# Reading a Nanobody Interface: Mutations Against a DUF4123 Domain

The target was a DUF4123 domain-containing protein from Xanthomonadaceae. The binder was a nanobody of 126 residues, whose three loops (CDR1, CDR2 and CDR3) made most of the contacts. Every structure and outcome below was computed, and none has been tested in the laboratory.

Target sequence: MIDPALLERLRGVAFDGAATARDGVFAVLDGAMVERLPARLAVSGCEYSCLFSGALDPLLEEAAPHLVRLRADDPFGETVLRQGWNDHWGIVLHAGPGMGLYEVRQHLRRHLRVLDAEGRAMFFRFYDPRVFRLVIPQLERQARRDFFGPIRRFVVEDERPDTVLCFESNGALQGRAVALSPATLDTA

Starting design: DVQLVESGGGLVQAGGSLRLSCAASGFTRGYPNSYWGRQAPGKGREWVSGIDALGGDTAYASSVKGRFTISRDNAKNTLYLQMNNLKPEDTALYYCVKSLLPLPLVALGGDALTYWGQGTQVTVSS

The two are predicted to dock like this:
Amino acid sequence: MIDPALLERLRGVAFDGAATARDGVFAVLDGAMVERLPARLAVSGCEYSCLFSGALDPLLEEAAPHLVRLRADDPFGETVLRQGWNDHWGIVLHAGPGMGLYEVRQHLRRHLRVLDAEGRAMFFRFYDPRVFRLVIPQLERQARRDFFGPIRRFVVEDERPDTVLCFESNGALQGRAVALSPATLDTA
Amino acid sequence: DVQLVESGGGLVQAGGSLRLSCAASGFTRGYPNSYWGRQAPGKGREWVSGIDALGGDTAYASSVKGRFTISRDNAKNTLYLQMNNLKPEDTALYYCVKSLLPLPLVALGGDALTYWGQGTQVTVSS
């Protein structure tokens, strides 16, 4: 759970309209980390869709990743940042103009498995921020471009609770660290 | 916390079969990828088999392909390795691994991302 003193800065990084005024803001939430995620989404008023398809076992559906479109004024988006940040609820992303929930879902679904060096496909929990920040820097450049596709930015928890990692489609492999507290920047 | 306990090892004659089980306790809802590894005496650890978190895709080391079958029962939170046509070179300590990471990055995980069993001994006599 994020320190309440840092929440306004976090909200700015997640939603700031000047940098993303034409981009949609989405979250991929991990049903394994968010209790009763499908039920909470059903009453949220948000656009959302499960990333898995077909008839699902109820336990699998509860634990499945869900894509949610967020708006800065939505109560559910506030809940995600206030309660979920630093508790591994998921990741936030910014998709380019014209990318709705369906188009983002179809892109993300193509990346639920990743091939290892021997061509074996394994489930890739990219929406878990602990997995995301370890795996994304390991991708070679073309694989990283393919993973981003229409997504311009991922906003992800760092191990440090007062820091956010921003991964840009045209940016550094390790992402860019954004301090949520100004006091951490005064010593150089 | 999650614990992984292997069972089903033992002494078997060449050509025989064993079924290993790995029971998880301290349940995690993360749906990790699951793997079997083995370590023969005096040798490094060798990857044997993996099954992805959703049970759709399986993979095998070339030395065991066609003889070993990985499977799991999500309701029982149990991973299996059916080993057929066993050979003396299959003698090893067999251990299960559950990880939120895909296979090439498993060693990078911390306790929250990767869980290791202690192993069960398989000995194949000639």

Residues are numbered sequentially along each chain, not by an antibody scheme.

In the starting model, the binder's CDR1 met the target around G31, A32, L60 and A63. R29 hydrogen-bonded through its side chain to the backbone of G31 and A32, and Y35 lay against the target's M122. In CDR2, D52 and D57 both formed salt bridges with the target's R113, while L54 rested on F52 and F123. CDR3 supplied a row of largely greasy side chains: L101 sat against V131 and L134, L100 against R125, and L113 against R130. Each variant below was compared with the working design, meaning the best design up to that point.

## 1. G56→Q with L100→Y

This variant combined a CDR2 mutation, G56→Q, with a CDR3 mutation, L100→Y. It underperformed the working design in silico, so the starting design was kept. G56 had made no steady contact with the target, whereas L100 had rested on the target's R125. The model gave no reliable placement for either new side chain, so the contacts do not show which mutation did the harm.

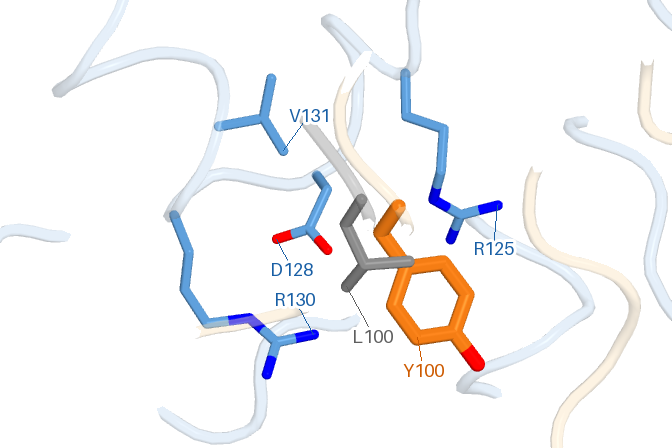
L100→Y in close-up, with the old side chain in gray, the new one in orange and target residues R125, D128, R130 and V131 in blue. Throughout, dashed lines are the polar contacts of just the one model drawn; the text counts only contacts that most of the models share.

## 2. P32→R

The mutation P32→R, in CDR1, was predicted to diminish binding, and the working design stayed unchanged. The proline had no steady target contact to lose. Arginine is longer, flexible and positively charged, and it may have been harder to accommodate here. That is only an inference, since the new side chain could not be placed with confidence.

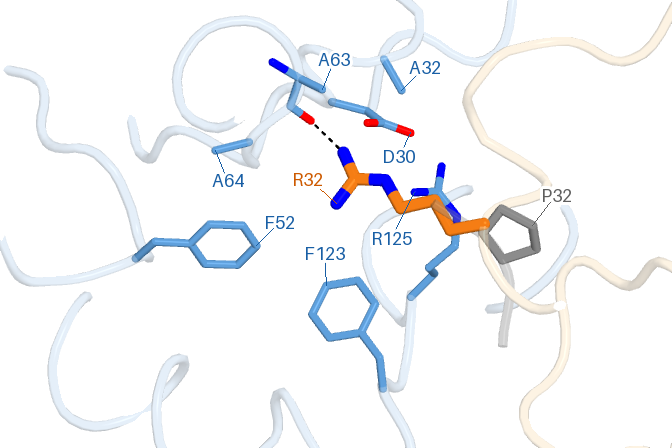
P32→R in close-up, with target residues including D30, A32, F123 and R125.

## 3. L100→D with L101→Y

Two neighboring CDR3 residues changed together: L100→D and L101→Y. The calculation strongly disfavored the pair, and neither was carried forward. L100 had rested on the target's R125, and L101 on V131 and L134. Aspartate and tyrosine are both more polar than leucine, which probably suited the greasy V131 and L134 less well. The variant's pose was uncertain, and the two effects cannot be separated.

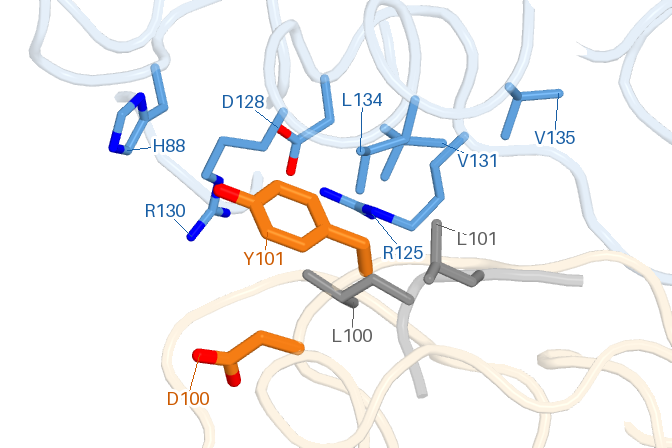
L100→D and L101→Y, with the variant laid onto the earlier design's pose, near target residues R125, R130, V131 and L134.

## 4. L113→Y

The mutation L113→Y, late in CDR3, had a large negative predicted effect, so L113 remained in the working design. The leucine had rested against the target's R130. Tyrosine is bulkier and carries a polar hydroxyl, so it may have fitted poorly in the space leucine had filled. No dependable pose was available to confirm this.

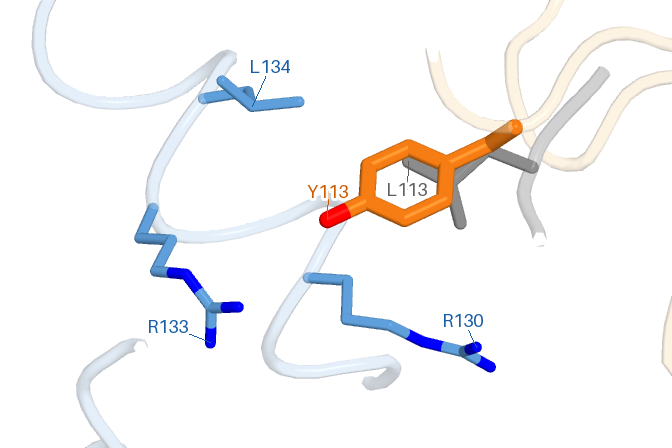
L113→Y in close-up, with target residues R130, R133 and L134.

## 5. P102→A with G109→F

Here P102→A and G109→F were introduced together in CDR3. The variant underperformed in silico, and the working design was retained. P102 had lain against the target's V114, while G109 had touched nothing steadily. Alanine offers less surface than proline, which might have weakened the contact with V114. The model was unsure of both new side chains, however, and the pairing leaves the blame unassigned.

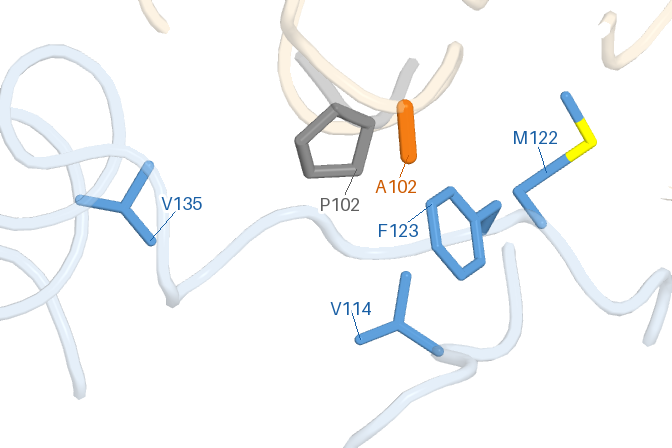
P102→A in close-up, with target residues V114, M122, F123 and V135.

## 6. Y35→G with G55→L

This variant paired Y35→G in CDR1 with G55→L in CDR2. It outperformed the working design by a wide margin in silico, and both mutations were carried forward. G35 lost the tyrosine's contact with the target's M122, but L55 gained contacts with F52 and F123, a greasy surface that plausibly suited leucine.

The surroundings shifted too. P32 now met R125, and D57 gained contact with M122 and a side-chain hydrogen bond to the backbone of F123. In exchange, the salt bridge from D52 to R113 was lost, as were Y31's contact with A63 and N33's hydrogen bond to the F123 backbone. Since the mutations came together, neither can claim the gain.

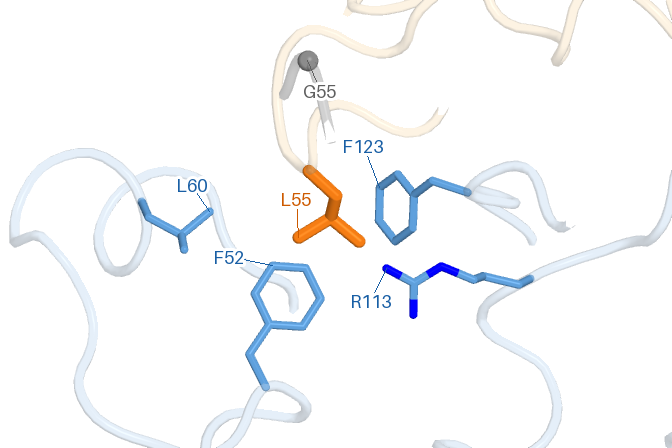
G55→L in close-up, with the old binder laid onto the new pose and target residues F52, L60, R113 and F123.

## 7. G109→F

The mutation G109→F was now made alone, in CDR3. The calculation favored it, and F109 joined the working design. G109 had only grazed the target's L134, whereas F109 lay against L134, V135 and Q138. A large aromatic side chain probably buried more greasy surface there than glycine, which has no side chain to offer. The same mutation had appeared earlier beside P102→A in a losing variant, but the working design was different then, so the comparison is not clean.

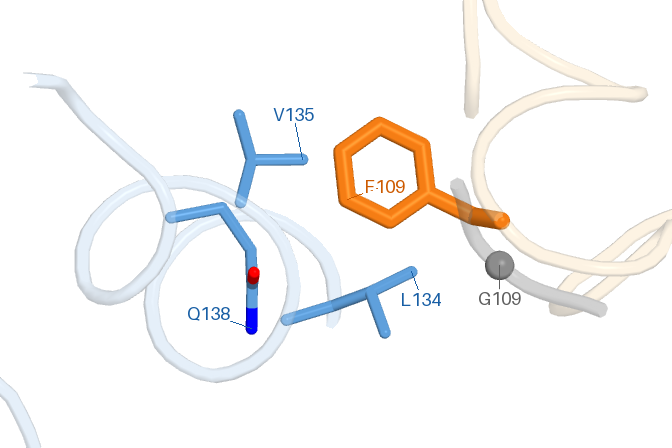
G109→F in close-up, with target residues L134, V135 and Q138.

## 8. F109→L

Position 109 was mutated again, this time F109→L. The predicted effect was negative, and phenylalanine stayed. Leucine kept the contacts with the target's L134 and Q138 but lost the one with V135. Both side chains are hydrophobic, so the smaller size of leucine is a likely reason for the drop.

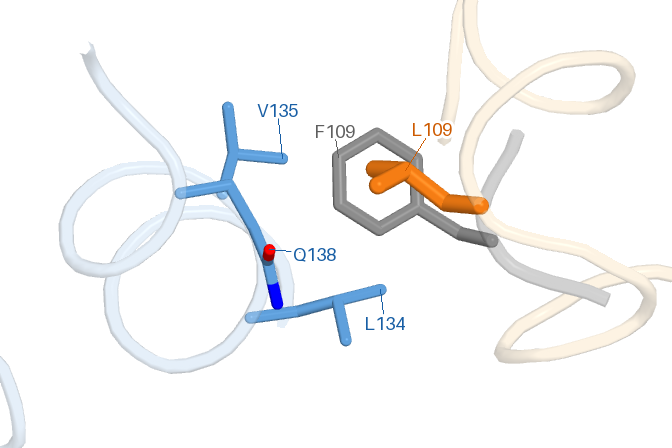
F109→L in close-up, with target residues L134, V135 and Q138.

## 9. P104→R

The mutation P104→R, in CDR3, was predicted to diminish binding greatly, and it was not kept. P104 had rested on the target's D116 and M122. R104 held on to M122, formed a salt bridge with D116 and hydrogen-bonded to the backbone of A121, yet it also brought its positive charge close to R120. That repulsion may have contributed. Elsewhere, D57 lost its contacts with R113 and M122 and its hydrogen bond to the F123 backbone.

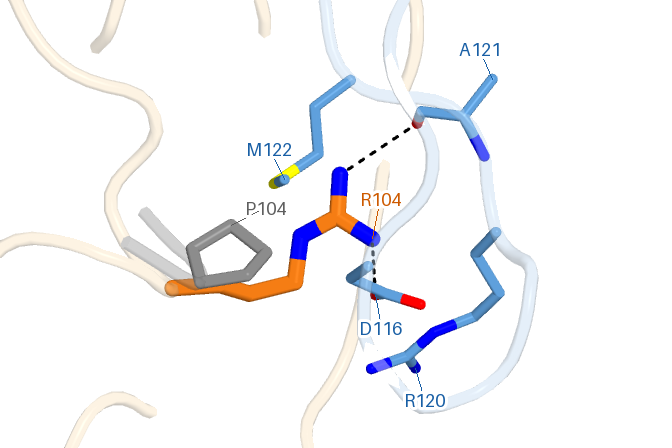
P104→R in close-up, with target residues D116, R120, A121 and M122.

## 10. P104→L

The same position then received P104→L. In silico this variant performed about as well as the working design, which was left as it was. L104 kept the contact with the target's M122 and gave up the one with D116, while nearby L105 gained contact with V114. Leucine, like proline, is uncharged and hydrophobic, which may be why the change was tolerated.

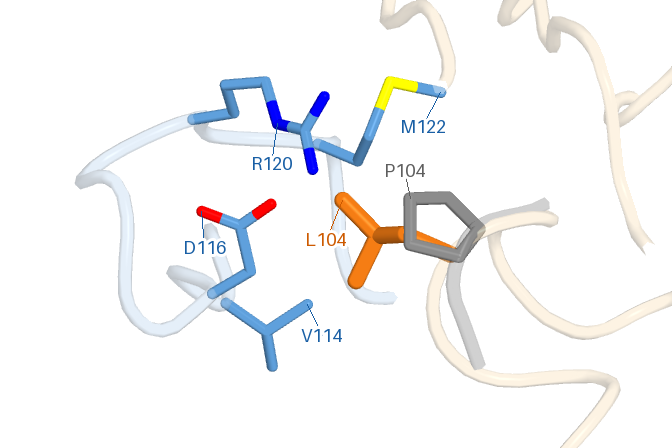
P104→L in close-up, with target residues V114, D116, R120 and M122.

## 11. P104→A with T114→S

This variant joined P104→A to T114→S, both in CDR3. The calculation disfavored it heavily, and the working design stood. A104 still touched the target's M122 but not D116, and position 114 made no steady contact before or after. D57 again lost its contacts with R113, M122 and the F123 backbone. Alanine's small size may have played a part, although T114→S was never tested separately.

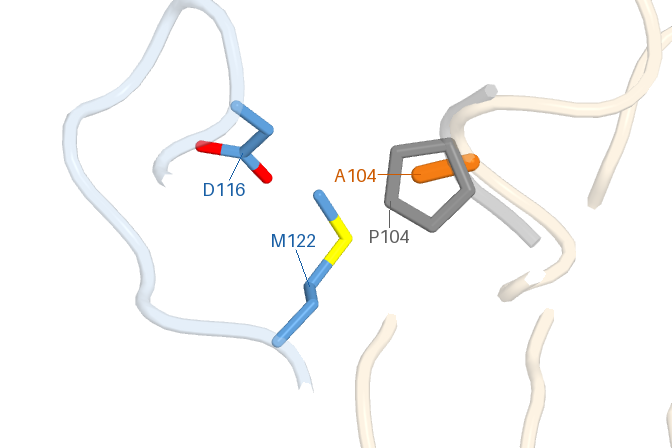
P104→A in close-up, with target residues D116 and M122.

## 12. L100→I

The mutation L100→I exchanged one greasy side chain for another of the same size. It underperformed by a wide margin in silico, and L100 was kept. In the working design L100 rested on the target's R130, and I100 touched both R130 and V131. L113 lost its own contact with V131, but these modest shifts do not explain so large a drop.

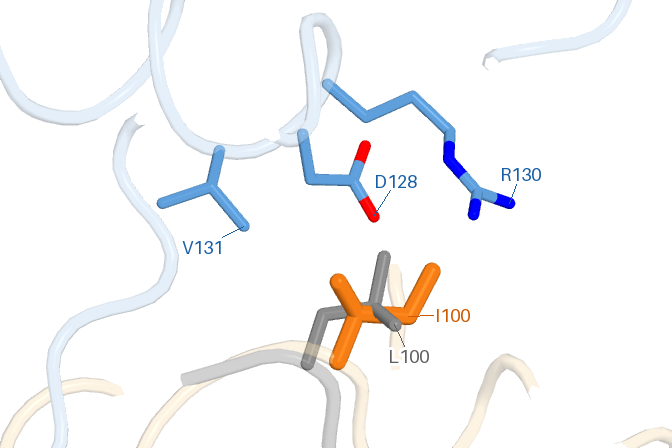
L100→I in close-up, with target residues D128, R130 and V131.

## 13. L100→F with L105→F

Two phenylalanines entered CDR3 together, through L100→F and L105→F. The predicted effect was strongly negative, and both leucines remained. F100 moved from the target's R130 to R125, while F105 gained firm contact with V114 and D116. Meanwhile P32 lost R125, R29 lost A32 and D57 lost R113. The added bulk may have disturbed the fit, but the two mutations cannot be told apart.

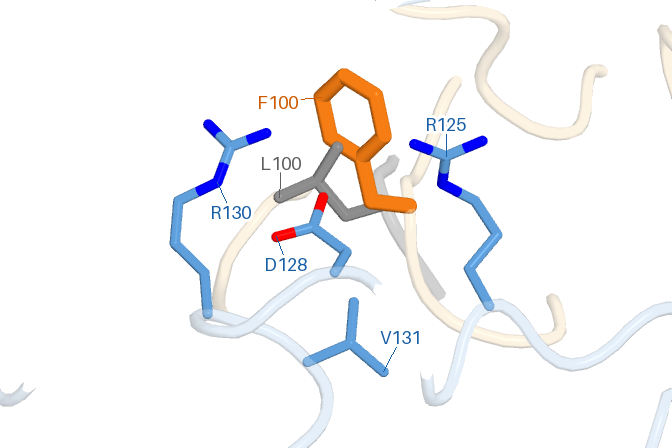
L100→F in close-up, with target residues R125, D128, R130 and V131.

## 14. G30→A with L101→A

This variant combined G30→A in CDR1 with L101→A in CDR3. It was predicted to diminish binding severely, so neither mutation was retained. A30 gained contact with the target's M33 and a hydrogen bond from its own backbone to R125. A101, however, only skimmed V131, where L101 had rested firmly. Lost greasy surface at 101 is a plausible cause, though G30→A may have contributed.

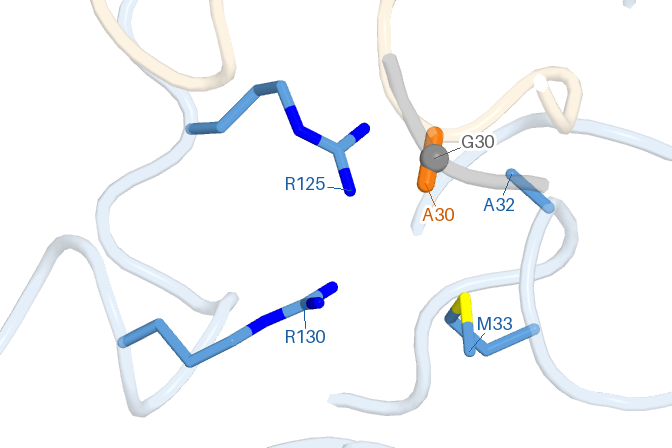
G30→A in close-up, with target residues A32, M33, R125 and R130.

## 15. D52→L

The mutation D52→L, in CDR2, was strongly disfavored by the calculation, and D52 stayed. In the working design the aspartate lay against the target's F123, a neighbor that leucine might have been expected to suit. The new side chain had no trustworthy placement, so the contacts leave this result unexplained.

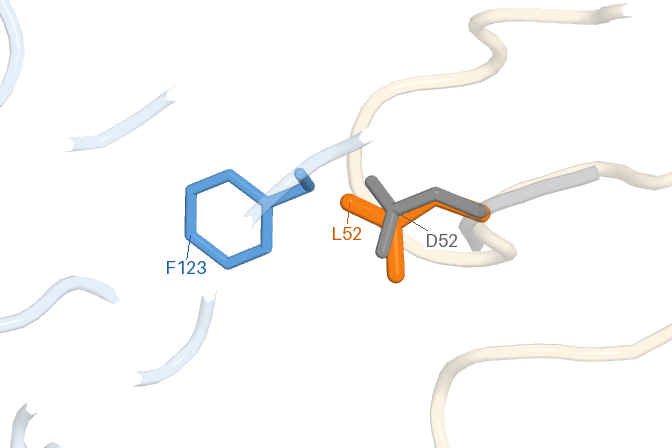
D52→L in close-up, with target residue F123.

## 16. R29→Q

The mutation R29→Q, in CDR1, left predicted binding about the same, and the working design was not altered. Q29 kept the contact with the target's M33 but lost the one with A32, and D57 lost contact with R113. Glutamine is polar like arginine but uncharged, so a positive charge may not have been essential here.

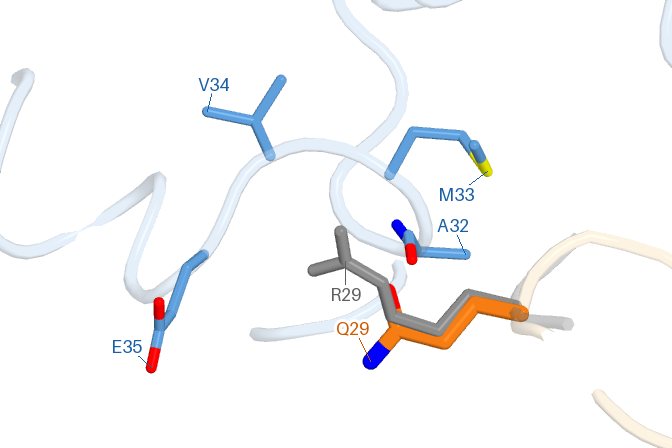
R29→Q in close-up, with target residues A32, M33, V34 and E35.

## 17. Y31→W

The mutation Y31→W exchanged one CDR1 aromatic for a larger one. It was predicted to boost binding, and W31 entered the working design. Both side chains only brushed the target's R130, and R29 lost its contact with M33. The listed contacts therefore do not account for the gain.

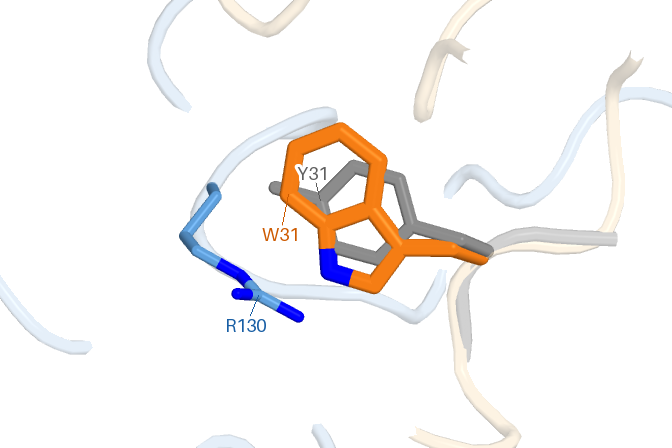
Y31→W in close-up, with target residue R130.

## The final design and what this target wants

The last working design was the best overall, and it far outperformed the starting design in silico. It carried Y31→W, Y35→G, G55→L and G109→F.

Final design: DVQLVESGGGLVQAGGSLRLSCAASGFTRGWPNSGWGRQAPGKGREWVSGIDALLGDTAYASSVKGRFTISRDNAKNTLYLQMNNLKPEDTALYYCVKSLLPLPLVALFGDALTYWGQGTQVTVSS

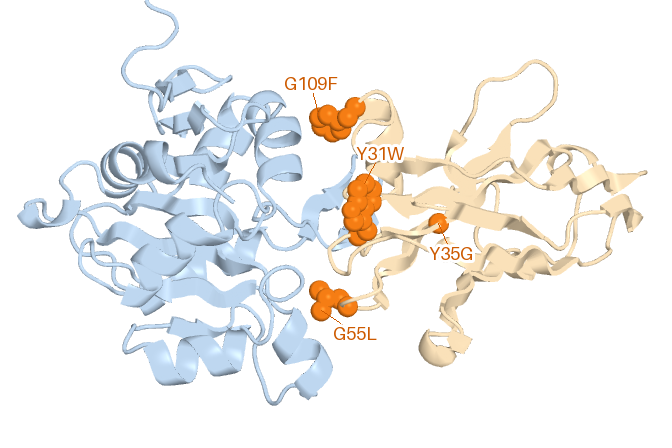
The whole final complex, with the target in pale blue, the binder in pale orange and the side chains that differ from the start as orange spheres.

The predictions favored a greasy CDR3 surface against the target's helical residues R130, V131, L134 and V135. Position 109 wanted a large aromatic: phenylalanine beat both glycine and leucine. Leucine was the best choice tried at 100 and 113, where isoleucine and tyrosine respectively failed badly on their own. Leucine also looked valuable at 101, but its replacements were always tested alongside other mutations.

In CDR2, L54 and L55 covered the target's F52 and F123. Leucine at 55 is a promising choice, although its gain was never separated from that of glycine at 35. D57 met R113 with opposite charge and also bonded to the F123 backbone, so an acid there seems worth keeping, though it was never mutated. D52 should also stay, for reasons the contacts do not reveal.

Position 104 tolerated proline or leucine against M122. Arginine is best avoided there, since a salt bridge to D116 did not rescue it beside R120, and alanine also looked poor, though it was tested only in a pair. In CDR1, the predictions favored tryptophan at 31 and proline over arginine at 32, while position 29 accepted either arginine or glutamine.

The broader lesson is that extra contacts did not guarantee a better prediction. Against this target, the calculation favored well-sized hydrophobic side chains on the greasy patches and acids kept near R113.